Student: The target is a TfoX N-terminal domain-containing protein from Hyphomicrobiales.

Target sequence: MLSQGELDDLFCAFGPVRTRPMFGGGGLYADGLMFAIDVDDCIFLKADSSLAEELERRGCRRFAYLARGREVKLNFWSVPEDALDAPEEMARLAHAALAYARSVAEQKARSGKARSSRPHKPPR

Starting nanobody, numbered sequentially: QVQLVESGGGLVQAGGSLRLSCAASGYPIDYYWMGWYRQAPGKERELVAGISPTGSSTYYADSVKGRFTISRDNAKNTVYLQMNSLKPEDTAVYYCAAAYIEDPDNPYWGQGTQVTVSS

Tutor: The structures here are computed, and every verdict on binding comes from a prediction about the interface, not a measurement.

Student: What does the swap A97Y do to the nanobody?

Tutor: The predicted effect is strongly negative. In the starting design, our incumbent, A97 of CDR3 rests against the target's F23. With tyrosine there, no reliable pose emerges. Probably the small alanine leaves room for the phenylalanine ring, and a second ring takes that room away.

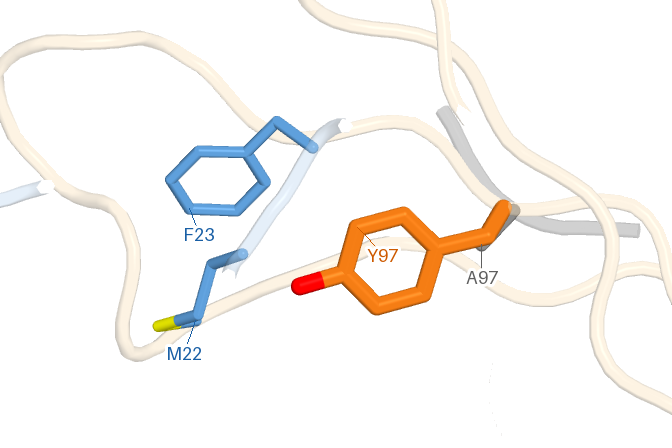
A97Y near the target's M22 and F23, with the old side chain gray, the new one orange and target residues blue. Dashes in these pictures mark polar contacts in a single prediction; only those that persist from model to model count as bonds in the text.

Student: How about G35W, in CDR1?

Tutor: That candidate scores far below the incumbent. G35 only grazes the target's F23, and the tryptophan version has no dependable placement. Glycine has no side chain, so its contribution may be the space it leaves open.

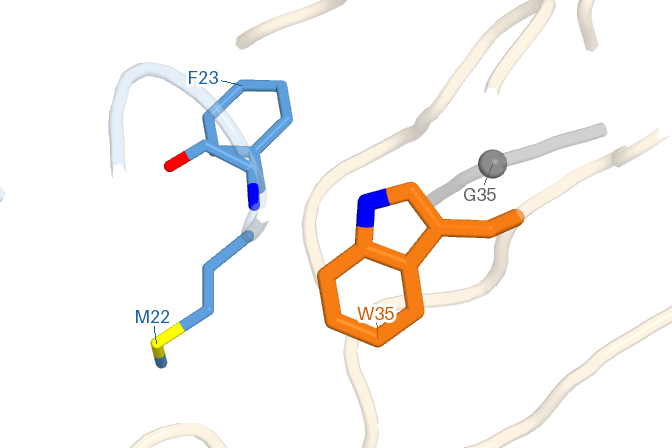
G35W beside the target's M22 and F23.

Student: And G35K at the same position?

Tutor: Again the predicted effect is large and negative, with the pose uncertain. Lysine is flexible, but it would still put a long chain, and a charge, where glycine just brushes the target's F23. Crowding could explain both swaps.

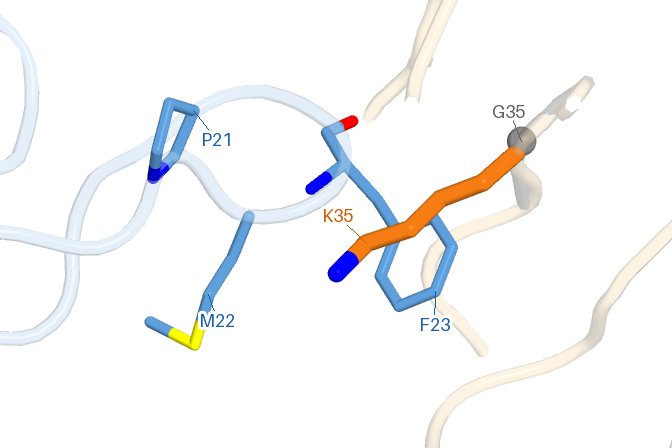
G35K laid onto the earlier design's pose, with the target's P21, M22 and F23.

Student: What happens with D30N?

Tutor: It scores far below the incumbent. D30 in CDR1 lies against the target's R68, whereas the asparagine candidate cannot be placed with confidence. The two side chains are nearly the same shape, which suggests that the negative charge matters beside the positive arginine.

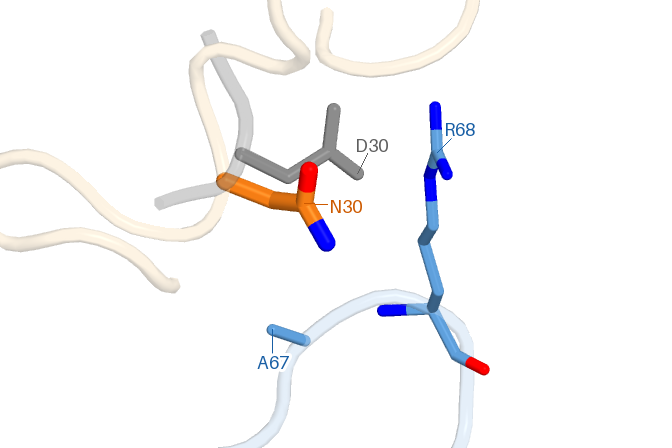
D30N with the target's A67 and R68.

Student: Where does N106L, in CDR3, land?

Tutor: Below the incumbent, and without a trustworthy pose. N106 makes only glancing contact with the target's K108. Leucine gives up a polar group, but so faint a contact does not explain the drop.

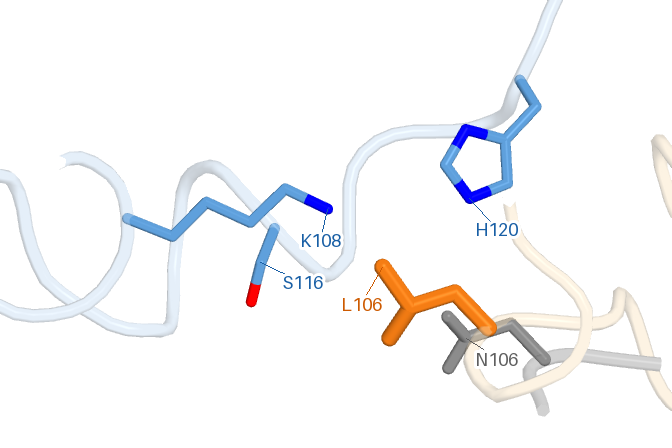
N106L with the target's K108, S116 and H120.

Student: What about G50T, in CDR2?

Tutor: The predicted effect is negative. G50 sits just within reach of the target's F23 and G24, and threonine leaves the complex without a convincing arrangement. Even a small branched side chain may be too much against this loop.

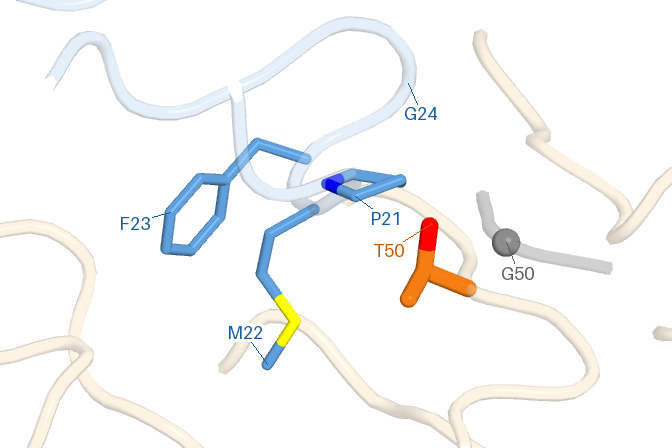
G50T near the target's P21, M22, F23 and G24.

Student: And if it is G50H?

Tutor: Histidine scores far below the incumbent, again with no reliable pose. It is bulkier than threonine and costs more, which fits the idea that glycine leaves needed clearance for the target's F23 and G24.

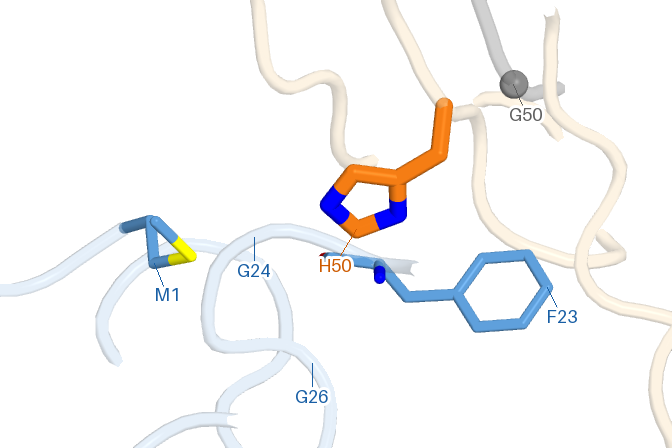
G50H with the target's M1, F23, G24 and G26.

Student: How does I101G fare?

Tutor: Its predicted effect is negative. I101 in CDR3 nestles against the target's I37, F63 and L74, a hydrophobic group well suited to isoleucine. Glycine trades that packing for a backbone hydrogen bond to the target's Y65, and the pose shifts.

The binder's P104 gains contact with the target's F76, but the binder's T54 leaves L66, A97 leaves F23, and D105 loses its salt bridge to R20. The isoleucine seems to help hold the wider interface in place.

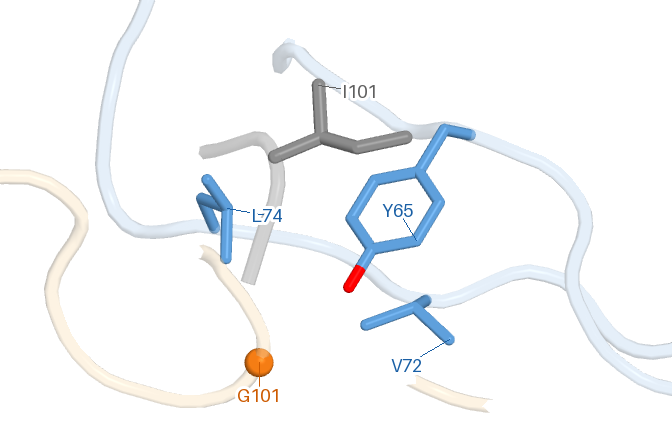
I101G with the target's Y65, V72 and L74, the old binder laid onto the new pose.

Student: What does G35F give?

Tutor: A candidate that scores far below the incumbent and has no dependable placement. One might expect the new ring to stack on the target's F23, which glycine hardly reaches. Yet tryptophan, lysine and phenylalanine all fare badly, so lack of space is the likelier reading.

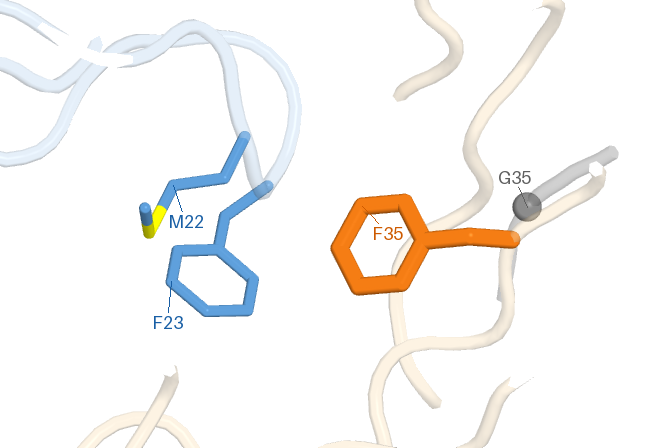
G35F next to the target's M22 and F23.

Student: And A99Y, in CDR3?

Tutor: Here the predicted effect is negative. Like A97, the binder's A99 presses against the target's F23, and tyrosine leaves the pose uncertain. The methyl group presumably lines the space around that ring without filling it.

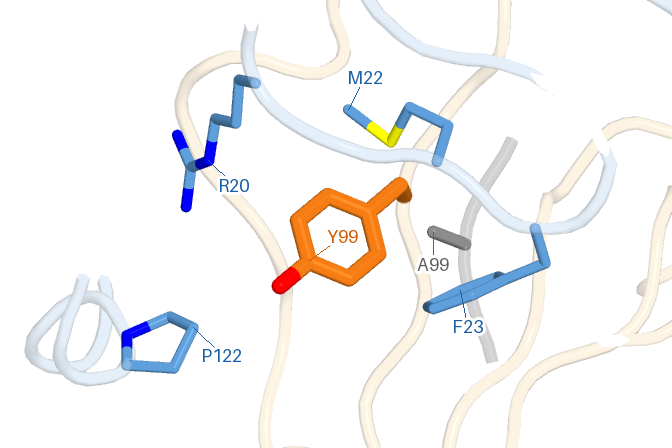
A99Y among the target's R20, M22, F23 and P122.

Student: What comes of D30W?

Tutor: It scores below the incumbent. Tryptophan keeps aspartate's contact with the target's R68 and adds A67. The pose moves, bringing the binder's Y27 onto P122 and its Y59 onto G24, while its Y31 loses R68. Extra packing may soften the loss of the charge, as the drop is smaller than with asparagine, but it apparently cannot make up for it.

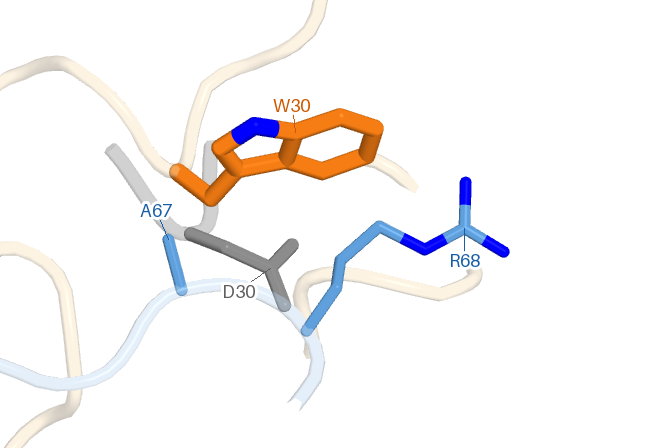
D30W with the target's A67 and R68.

Student: What is the outcome for Y100K?

Tutor: The predicted effect is positive, and this candidate becomes the incumbent. Neither tyrosine nor lysine at this CDR3 position touches the target consistently, but the pose shifts. The binder's Y31 moves from the target's A67 and R68 to Y65, its W33 reaches G26, and its T54 forms a hydrogen bond with D40. The binder's D30 loses R68.

The benefit may be indirect, perhaps through the shape of CDR3; the contacts do not settle why.

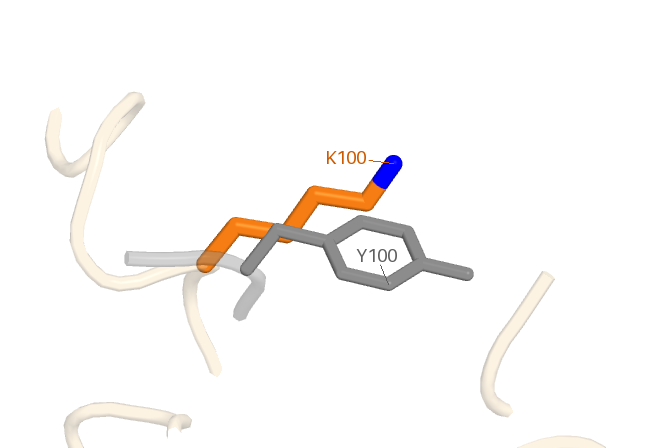
Y100K, with no target residue close enough to be drawn.

Student: With K100 in place, what does W33A do?

Tutor: It scores above the incumbent and takes over, so both swaps carry forward. W33 in CDR1 lies against the target's F23 and G26; alanine keeps only F23. As the pose shifts, the binder's D30 returns to R68 and forms a salt bridge, and its Y31 exchanges packing on Y65 for a backbone hydrogen bond. The binder's T54 and S56 lose their hydrogen bonds to D40.

Removing the large ring plausibly lets the nanobody settle better around the target's F23, echoing the preference for small residues there.

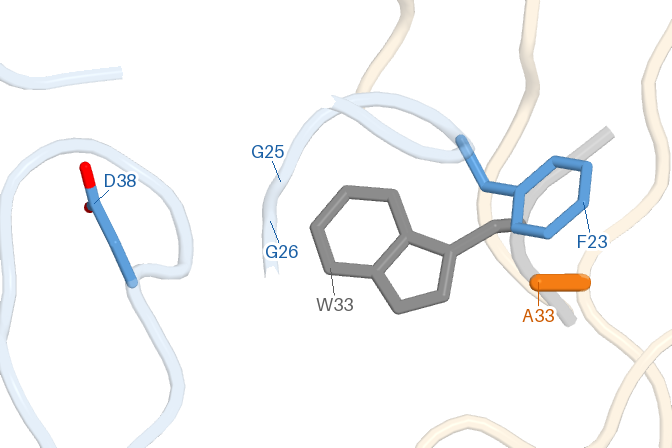
W33A near the target's F23, G25, G26 and D38.

Student: How does E102Y compare?

Tutor: Its predicted effect is strongly negative. E102 in CDR3 touches the target's F76, and tyrosine keeps that contact while adding L74. An aromatic ring looks well matched to those hydrophobic residues, so the contacts leave this result unexplained. More contact need not mean stronger predicted binding.

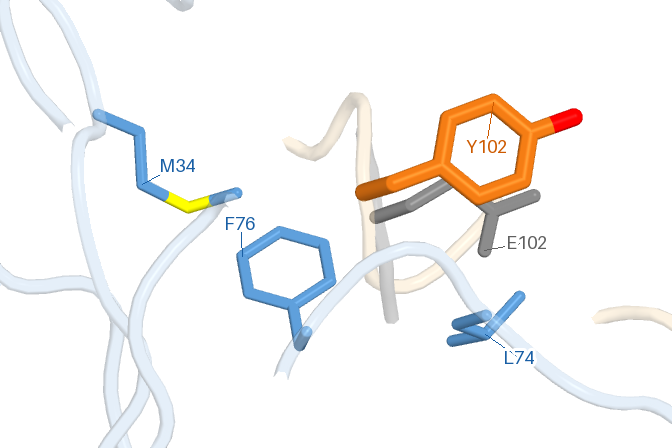
E102Y with the target's M34, L74 and F76.

Student: What about S52T, in CDR2?

Tutor: It scores about level with the incumbent, which stays. Serine skims the target's F23, while threonine sits against G24. The binder's S57 gains a hydrogen bond to the G24 backbone, and its Y95 meets P123. The added methyl seems tolerated, without a clear benefit.

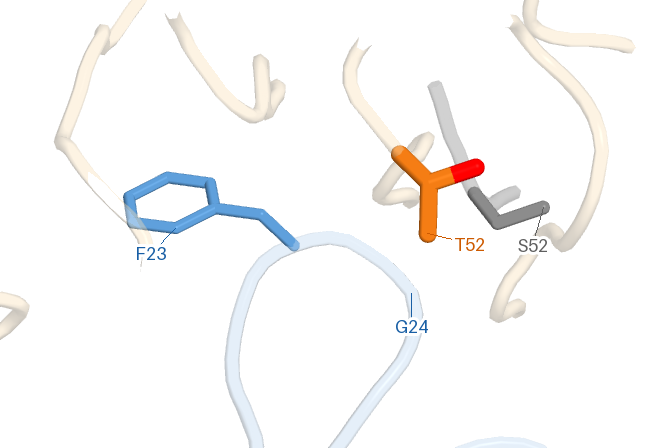
S52T beside the target's F23 and G24.

Student: And D105E, in CDR3?

Tutor: The predicted effect is neutral, so D105 remains. Both acids form a salt bridge with the target's R20 and a hydrogen bond with its Y29, though glutamate loses the packing against Y29. The carboxylate appears to matter more than the length of the chain carrying it.

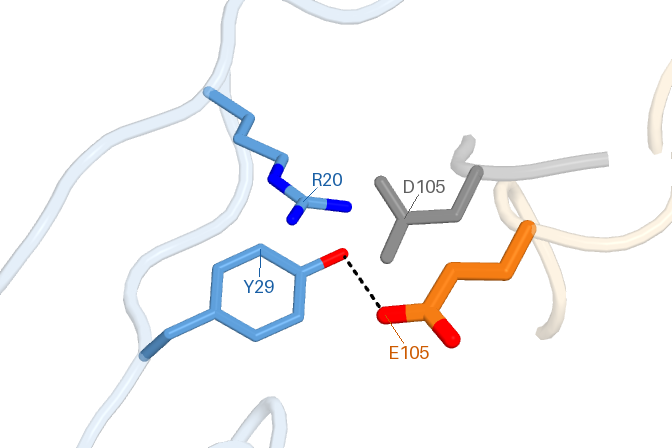
D105E with the target's R20 and Y29.

Student: Which design comes out best overall?

Tutor: The one carrying Y100K and W33A. It scores far above the start, although its predicted interface is only moderately confident.

Its sequence is: QVQLVESGGGLVQAGGSLRLSCAASGYPIDYYAMGWYRQAPGKERELVAGISPTGSSTYYADSVKGRFTISRDNAKNTVYLQMNSLKPEDTAVYYCAAAKIEDPDNPYWGQGTQVTVSS

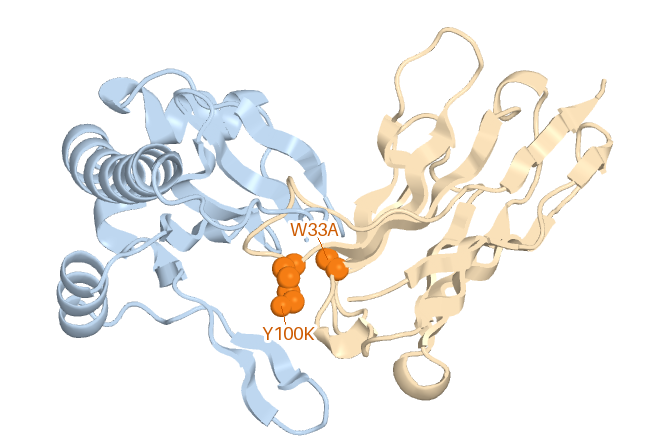
The whole final complex, target pale blue and binder pale orange, with the side chains that differ from the start as orange spheres.

Student: So what does this target want from a binder?

Tutor: Above all, the predictions favor room for the target's F23: alanine at binder positions 33, 97 and 99, and glycine at 35 and 50. They also favor acids facing the target's arginines, with aspartate at 30 for R68, and aspartate or glutamate at 105 for R20 and Y29.

Position 101 appears to need a hydrophobic side chain such as isoleucine, which in the final model meets the target's F63, Y65 and L74. The binder's Y31 on A67, R68 and V72, and its P104 on M22 and M34, add further packing, though neither is tested by a swap. Lysine is preferred to tyrosine at 100, despite having no steady contact.

The predictions argue against adding bulk at 35, 50, 97 or 99, removing the charge at 30, stripping the side chain from 101, or introducing tyrosine at 102 or leucine at 106.